# Shaping an antibody interface with acetyl-CoA carboxylase

The surface this antibody Fv covers on a Lactobacillaceae acetyl-CoA carboxylase spans two helices and neighboring strands and loops, mixing nonpolar side chains with polar and charged ones. All structures here are models, and every effect on binding is a prediction drawn from them, not a measurement.

Target: MKTAVQHVDVMEERINHYFKPHIRARYQIQIVNDKFDHSFNFFFLYKMGNENTRSIPIRVIKDYDWVYFEKIVRELHRRVNFTLRFTGFTGEIWQSNGKMIPRYM

Starting Fv: VH: EVQLVQSGAEVKKPGASVKVSCKASGYTPRFYGMHWVRQAPGQGLEWIGGIFLFDDKTFYRRKFQGRVTMTADTSTSTVYMELSSLRSEDTAVYYCARSLRFLFILGYWGQGTLVTVSS VL: DVQVTQSPSSLSASVGDRVTITCRSSESLQLSDGVIYLSWYLHKPGKAPQLLIYEGSNRVSGVPDRFSGSGSGTDFTLTISSLQPEDFATYYCQQYYDDPLTFGQGTKVEIK

Structure prediction before any mutation:
Amino acid sequence: MKTAVQHVDVMEERINHYFKPHIRARYQIQIVNDKFDHSFNFFFLYKMGNENTRSIPIRVIKDYDWVYFEKIVRELHRRVNFTLRFTGFTGEIWQSNGKMIPRYM
Amino acid sequence: EVQLVQSGAEVKKPGASVKVSCKASGYTPRFYGMHWVRQAPGQGLEWIGGIFLFDDKTFYRRKFQGRVTMTADTSTSTVYMELSSLRSEDTAVYYCARSLRFLFILGYWGQGTLVTVSS
Amino acid sequence: DVQVTQSPSSLSASVGDRVTITCRSSESLQLSDGVIYLSWYLHKPGKAPQLLIYEGSNRVSGVPDRFSGSGSGTDFTLTISSLQPEDFATYYCQQYYDDPLTFGQGTKVEIK
Repeated sequence: MKTAVQHVDVMEERINHYFKPHIRARYQIQIVNDKFDHSFNFFFLYKMGNENTRSIPIRVIKDYDWVYFEKIVRELHRRVNFTLRFTGFTGEIWQSNGKMIPRYM
Repeated sequence: EVQLVQSGAEVKKPGASVKVSCKASGYTPRFYGMHWVRQAPGQGLEWIGGIFLFDDKTFYRRKFQGRVTMTADTSTSTVYMELSSLRSEDTAVYYCARSLRFLFILGYWGQGTLVTVSS
Repeated sequence: DVQVTQSPSSLSASVGDRVTITCRSSESLQLSDGVIYLSWYLHKPGKAPQLLIYEGSNRVSGVPDRFSGSGSGTDFTLTISSLQPEDFATYYCQQYYDDPLTFGQGTKVEIK
């Protein structure tokens, strides 16, 4: 079982492979709560100007532990300055403080 | 919290060079740009250029091309801007600014470095 | 180069007033999907500039709700709904649609 840091190391390596800085490029990390597979799916979203958004899978977390998930998101947020987009988290809360997980962070 | 700390004020003669440092506090993401913006006395903000920390690519405003060099030392989380062939009109407060979200949104700013060019 | 021009250059207002600053761009700052490449900054003498608004209307975390950005295409507005004593500053718009990055000339807001 990997640590939060180890998971985010893998995500960062995947992002490094695809990251190309450009003035009108937009970057996000989409985090999907897959309630059917009981997994958290992470995607690097990349859009160059008017082009369609590309979605690049960067990690699947199959350990459906919400405390563990929060640690991974916290470490990711420390490492990247991209918007985090949460899909499938309506009504879900952070375990550390009970606040709702936002759609964007 | 992101903090940017710049080197101290400089007094230079025309024709000299100045090198200003900008150190980011603690942990910094590699997917951002560090920009330099100056403000001459009584003037507005003027963008000079920047450097992407991911690949060390630099981009300079045409006006400064040939006189400015930006470098990064990732081991110390420090970015440098060197401006050569100084003129009196280069007298300004020089700010470093780190990008937020996208590479060109200037989200965090250093305290500024006064560079005075006097005969 | 893309130019941005602010209006007015300066204004005086009282605490509690609604203040409106405009920024006009020489080219559209908006992509076909609606994304806007304009930011607003606050700058006080002796202090570093502070980002207030990005993408035309997105308030940075920690910036008071009285600050709002609006507009589209080439015409943009920063509104301070109820001016406070700490809002005395010079305000700049900045485009990041195209290289080089350019700032407006600034709008100085003075408290009466």

The prefixes H: and L: mark the antibody's heavy and light chains, each numbered sequentially; unprefixed residues belong to the target. Each variant is built on and compared with the parent sequence, the best design so far.

## 1. H:Arg101Lys and L:Tyr97Ala

H:Arg101, in CDR-H3, hydrogen-bonds to Thr83, while L:Tyr97, in CDR-L3, lies against Arg24 and bonds to it through its own backbone. Changing them to lysine and alanine is predicted to impair binding. The variant has no reliable pose, and neither change can be blamed alone.

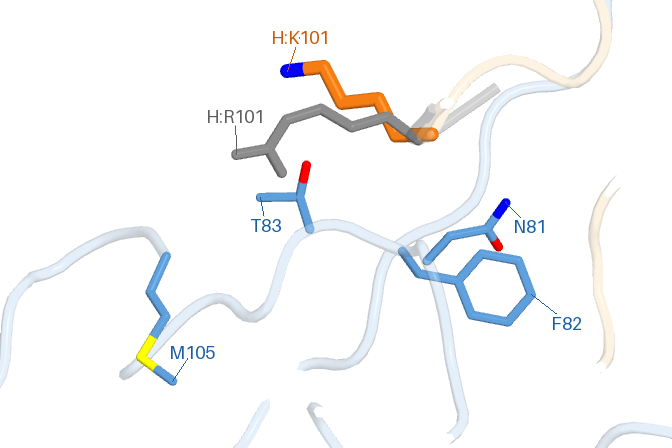
H:Arg101Lys, with the old side chain gray, the new one orange, and target residues Asn81, Phe82, Thr83 and Met105 blue. Throughout, dashed lines are the polar contacts of just the one model drawn; the discussion ignores those that don't recur across predictions.

## 2. L:Asp98Leu

Leucine replaces L:Asp98, which forms a salt bridge with Arg24. The variant ranks lower. Its placement is uncertain, but losing the charge pair is a plausible cost.

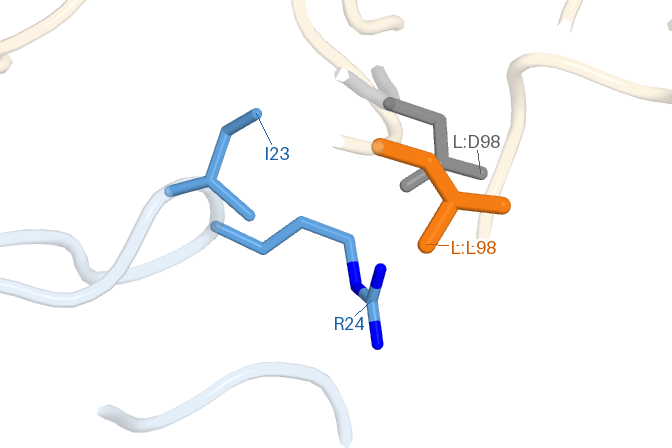
L:Asp98Leu beside Ile23 and Arg24.

## 3. H:Ser99Gly and L:Ser32Phe

H:Ser99 only grazes Asn81, whereas L:Ser32, in CDR-L1, hydrogen-bonds to Asn50 through both backbone and side chain. With glycine and phenylalanine in their places, the Fv is predicted to bind worse. No dependable pose emerges; either a looser CDR-H3 or the missing L:Ser32 hydroxyl could be responsible.

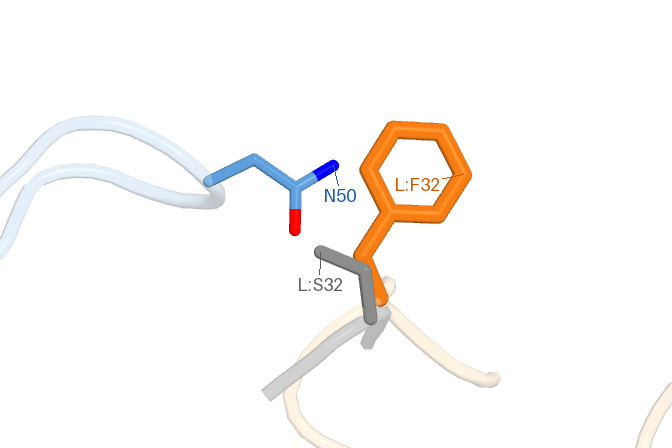
L:Ser32Phe beside Asn50.

## 4. H:Phe31Leu

H:Phe31, in CDR-H1, nestles among Glu12, Ile15, Asn16, Phe19, Val80 and Phe82. Leucine here ranks lower. Its contacts are uncertain, but the smaller side chain probably fills this largely nonpolar site less well.

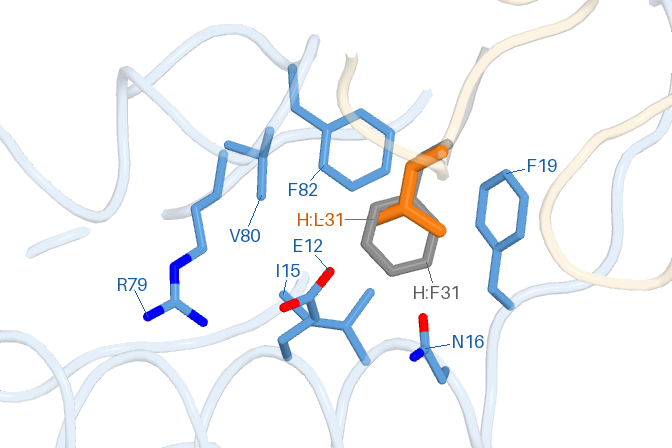
H:Phe31Leu among target residues including Ile15, Phe19, Val80 and Phe82.

## 5. H:Phe52Ile

Isoleucine replaces H:Phe52, a CDR-H2 residue resting on Pro21. The change is predicted to improve binding and enters the parent sequence. Isoleucine keeps the Pro21 contact, suggesting that a compact nonpolar group fits this loop more comfortably than a ring.

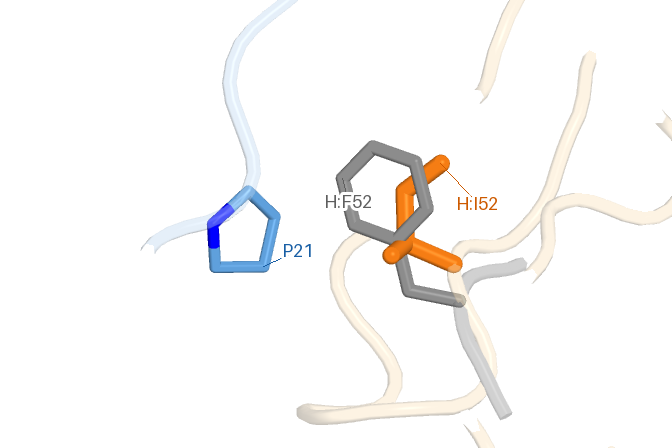
H:Phe52Ile beside Pro21.

## 6. L:Tyr96Asn

L:Tyr96 makes only glancing contact with Ile23. The asparagine variant is predicted to bind worse. It brushes Ile23 and Arg24, and H:Phe104 gains contact with His22, but H:Phe54 leaves Pro21, and H:Ser99 and H:Arg101 lose backbone hydrogen bonds to Asn81. The tyrosine may therefore help position the heavy-chain loops.

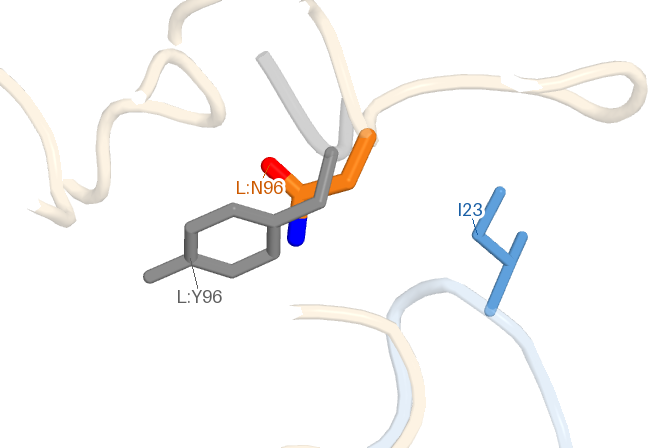
L:Tyr96Asn near Ile23.

## 7. H:Asp55Val

Valine replaces H:Asp55, which scarcely reaches Pro21 from CDR-H2. This variant ranks lower. Valine packs against Phe19 and Pro21, and new bonds form to Glu12 and His77. However, H:Phe54 loses Phe19, while H:Tyr27 and H:Pro29 lose Arg79, so the gains may displace more useful packing.

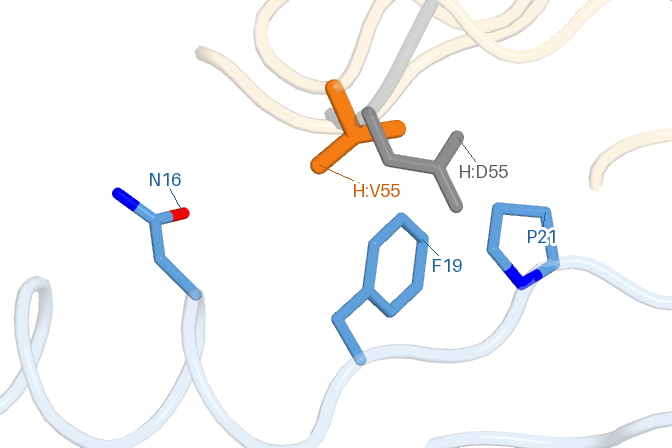
H:Asp55Val near Asn16, Phe19 and Pro21, with the old binder laid onto the new pose.

## 8. H:Phe31Ile

H:Phe31, still seated between the helices and against Phe19 and Phe82, now becomes isoleucine. The variant ranks far lower and cannot be placed reliably. Together with the leucine result, this suggests that the site needs the size and flat shape of a ring as well as hydrophobicity.

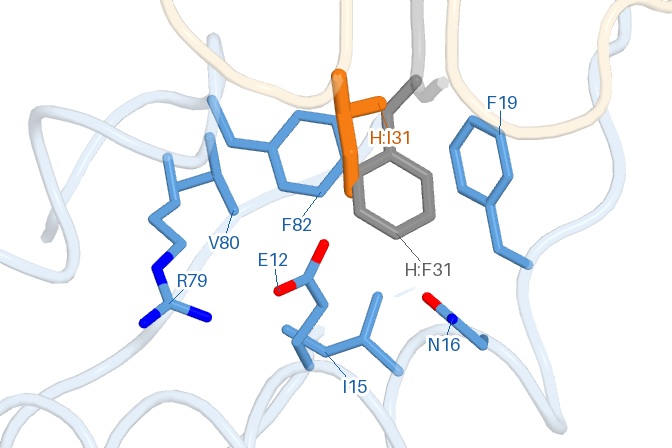
H:Phe31Ile among target residues including Ile15, Phe19, Val80 and Phe82.

## 9. L:Tyr97Glu

Glutamate replaces the L:Tyr97 ring that lies against Arg24. The change is predicted to impair binding. The backbone hydrogen bond survives and a salt bridge to Arg24 appears, but the packing is lost. Since Arg24 already pairs with L:Asp98, another acid probably offers less than the ring does.

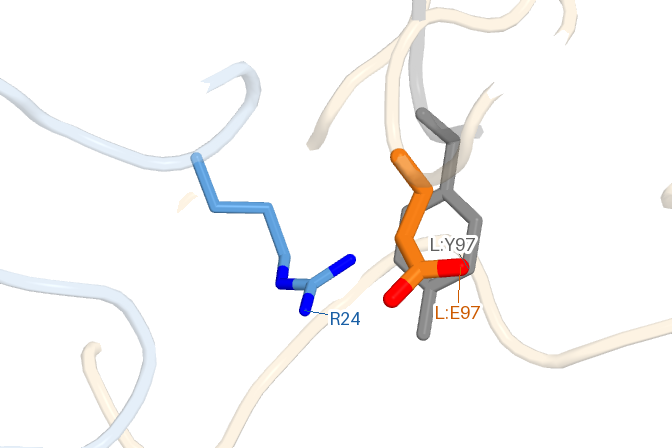
L:Tyr97Glu beside Arg24.

## 10. H:Ser99Asn

In the current parent sequence, the backbone of H:Ser99 hydrogen-bonds to Asn81. With asparagine here, the Fv is predicted to bind much worse. There is no trustworthy pose to inspect, though the larger side chain may distort the base of CDR-H3.

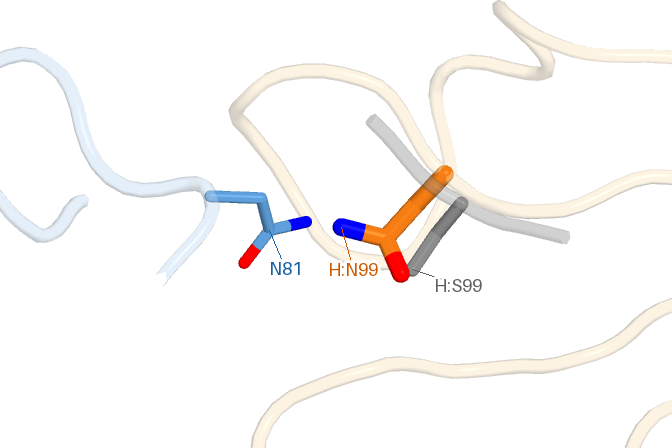
H:Ser99Asn near Asn81.

## 11. H:Pro29Tyr and H:Leu100Tyr

Tyrosines replace H:Pro29, which rests on Arg79 from CDR-H1, and H:Leu100, which skims Asn81 from CDR-H3. The variant ranks higher and becomes the parent sequence. H:Tyr29 contacts Glu12 and Arg79 and forms a backbone-to-backbone hydrogen bond with Arg79, while H:Tyr100 still only skims Asn81. The new contacts offer a tempting explanation, but this variant cannot separate the two changes.

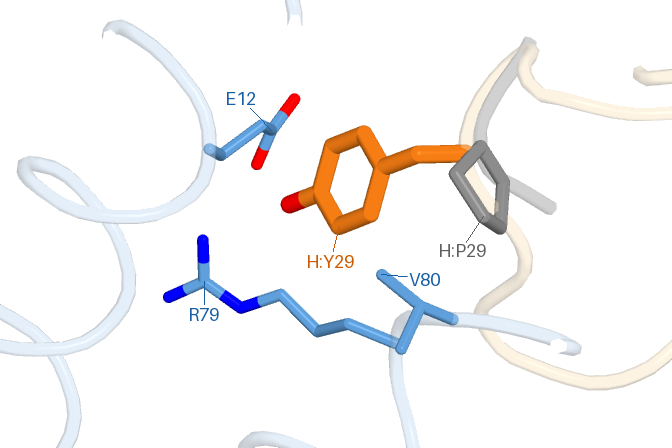
H:Pro29Tyr with Glu12, Arg79 and Val80.

## 12. H:Tyr100Leu

This change returns H:Tyr100, with its marginal Asn81 contact, to leucine while retaining H:Tyr29. The variant ranks far lower, so H:Tyr100 matters in this background. Leucine touches Asn81 just as lightly, leaving the result unexplained by contacts. The tyrosine may support the loop from within the antibody.

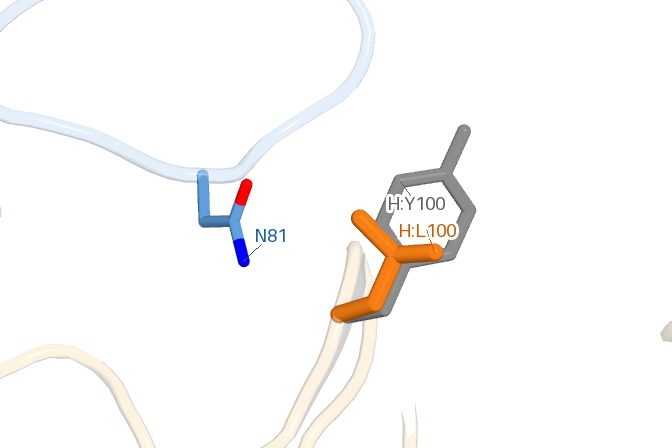
H:Tyr100Leu near Asn81.

## 13. H:Leu103Asp and L:Tyr37Asp

H:Leu103, in CDR-H3, covers Phe19 and Pro21; L:Tyr37, in CDR-L1, leans on Arg24 and hydrogen-bonds to its backbone. Changing both to aspartate is predicted to impair binding severely. The pose is unresolved. Placing charge against a nonpolar patch and removing a ring from Arg24 could each contribute.

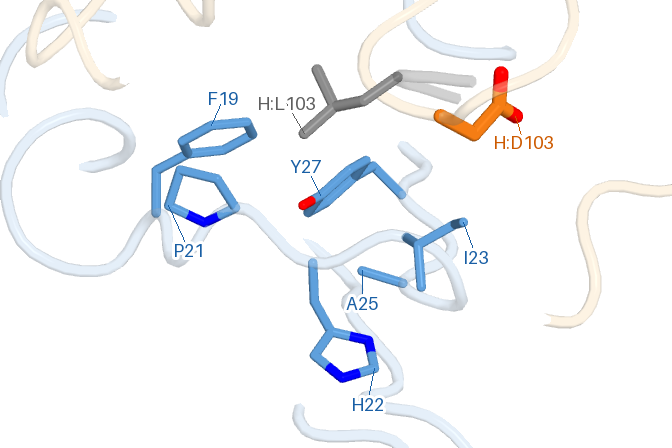
H:Leu103Asp near target residues including Phe19, Pro21 and Tyr27, with the variant laid onto the earlier design's pose.

## 14. H:Phe102Ser

Serine replaces H:Phe102, which lies across the strand residues Arg26 and Tyr27. The variant is predicted to bind better and is carried forward as the parent sequence. Serine makes only faint contact with Ala25, Tyr27 and Asn81, but neighboring H:Leu103 now packs against Tyr27. Removing bulk may let that leucine settle more fully onto the target.

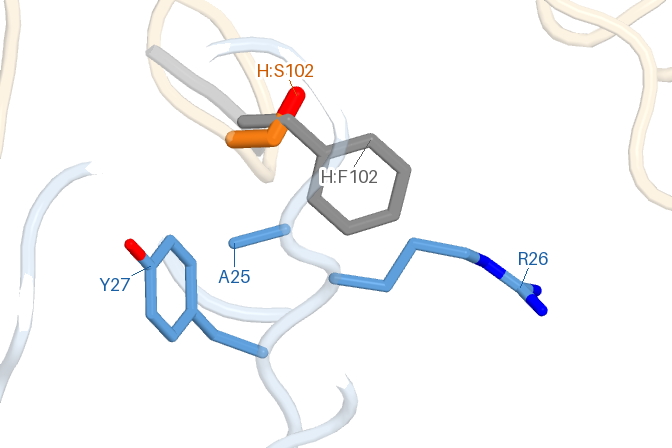
H:Phe102Ser beside Ala25, Arg26 and Tyr27.

## 15. H:Tyr29Trp and L:Asp98Trp

H:Tyr29 touches Glu12 and shares a backbone hydrogen bond with Arg79, while L:Asp98 pairs with Arg24. With tryptophan at both positions, the variant ranks about the same, and the parent sequence stands. H:Trp29 reaches Val8, Ile15, Ile29, Leu76, Arg79 and Val80 and hydrogen-bonds to Glu12. L:Trp98 gives up the salt bridge and merely brushes Ile23, and H:Arg30 and H:Phe54 lose Asn16. Gains and losses may cancel.

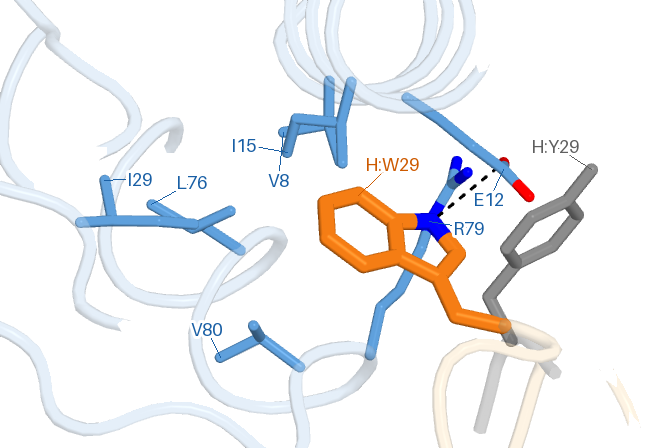
H:Tyr29Trp among Val8, Glu12, Ile15, Ile29, Leu76, Arg79 and Val80.

## 16. L:Tyr37Phe

Phenylalanine removes the hydroxyl from L:Tyr37, which both packs against Arg24 and bonds to its backbone. Predicted binding is essentially unchanged, and the parent sequence keeps tyrosine. The hydrogen bond disappears but the packing persists, while Arg26 switches its salt bridge from L:Glu55 to L:Asp33. The ring appears to matter more than its hydroxyl.

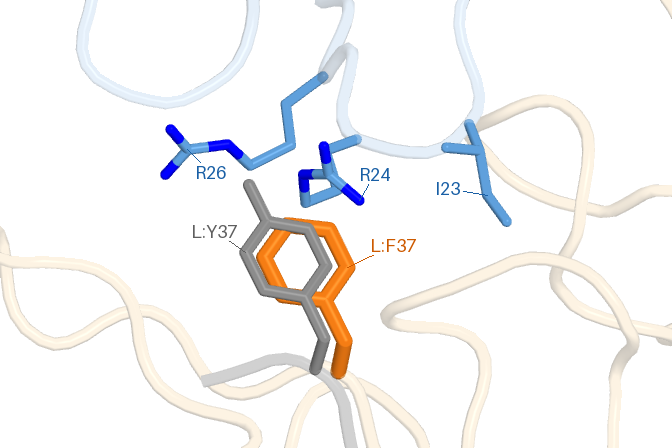
L:Tyr37Phe with Ile23, Arg24 and Arg26.

## 17. L:Tyr97Ser

Serine replaces L:Tyr97, another ring flanking Arg24. The variant ranks lower. The backbone hydrogen bond remains without the packing, and among other shifts, L:Asp33 loses its salt bridge to Lys47. The alanine, glutamate and serine variants are all consistent with a preference for an aromatic face against this arginine.

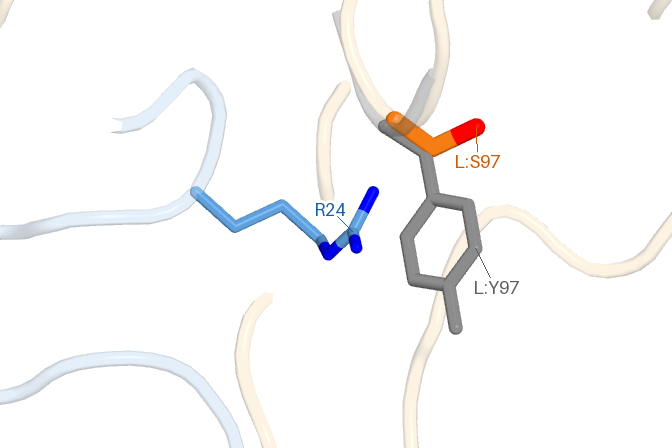
L:Tyr97Ser beside Arg24.

## The resulting design

Variant 14 is the best overall and ranks far higher than the starting Fv. It carries H:Pro29Tyr, H:Phe52Ile, H:Leu100Tyr and H:Phe102Ser with an unchanged light chain, and its interface is modeled with confidence.

Final Fv: VH: EVQLVQSGAEVKKPGASVKVSCKASGYTYRFYGMHWVRQAPGQGLEWIGGIILFDDKTFYRRKFQGRVTMTADTSTSTVYMELSSLRSEDTAVYYCARSYRSLFILGYWGQGTLVTVSS VL: DVQVTQSPSSLSASVGDRVTITCRSSESLQLSDGVIYLSWYLHKPGKAPQLLIYEGSNRVSGVPDRFSGSGSGTDFTLTISSLQPEDFATYYCQQYYDDPLTFGQGTKVEIK

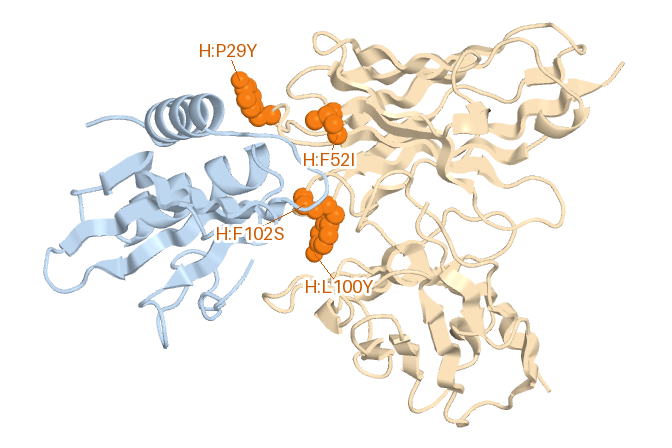
The final complex, with the target pale blue, the binder pale orange, and side chains that differ from the start as orange spheres.

## What this target wants from a binder

On the nonpolar surface, the predictions favor phenylalanine at H:31 against Ile15, Phe19, Val80 and Phe82, and compact isoleucine at H:52 against Pro21. H:Phe54 and H:Leu103 complete the cover over Phe19 and Pro21. H:29 accommodates a large aromatic residue near Glu12, although its separate benefit is unestablished.

In CDR-H3, they favor serine at H:99, tyrosine at H:100 and a small residue at H:102, with H:Arg101 bonding to Asn81 and Thr83. In the light chain, the preferred arrangement surrounds Arg24 with rings at L:37 and L:97 and an acid at L:98, while L:Ser32 bonds to Asn50.

The predictions argue against aliphatic replacements at H:31, asparagine at H:99, valine at H:55, and trading the L:97 ring for a polar group. Aspartates at H:103 and L:37 are strongly disfavored, at least together. They also favor keeping H:Tyr100 and L:Tyr96, even though both hardly touch the target.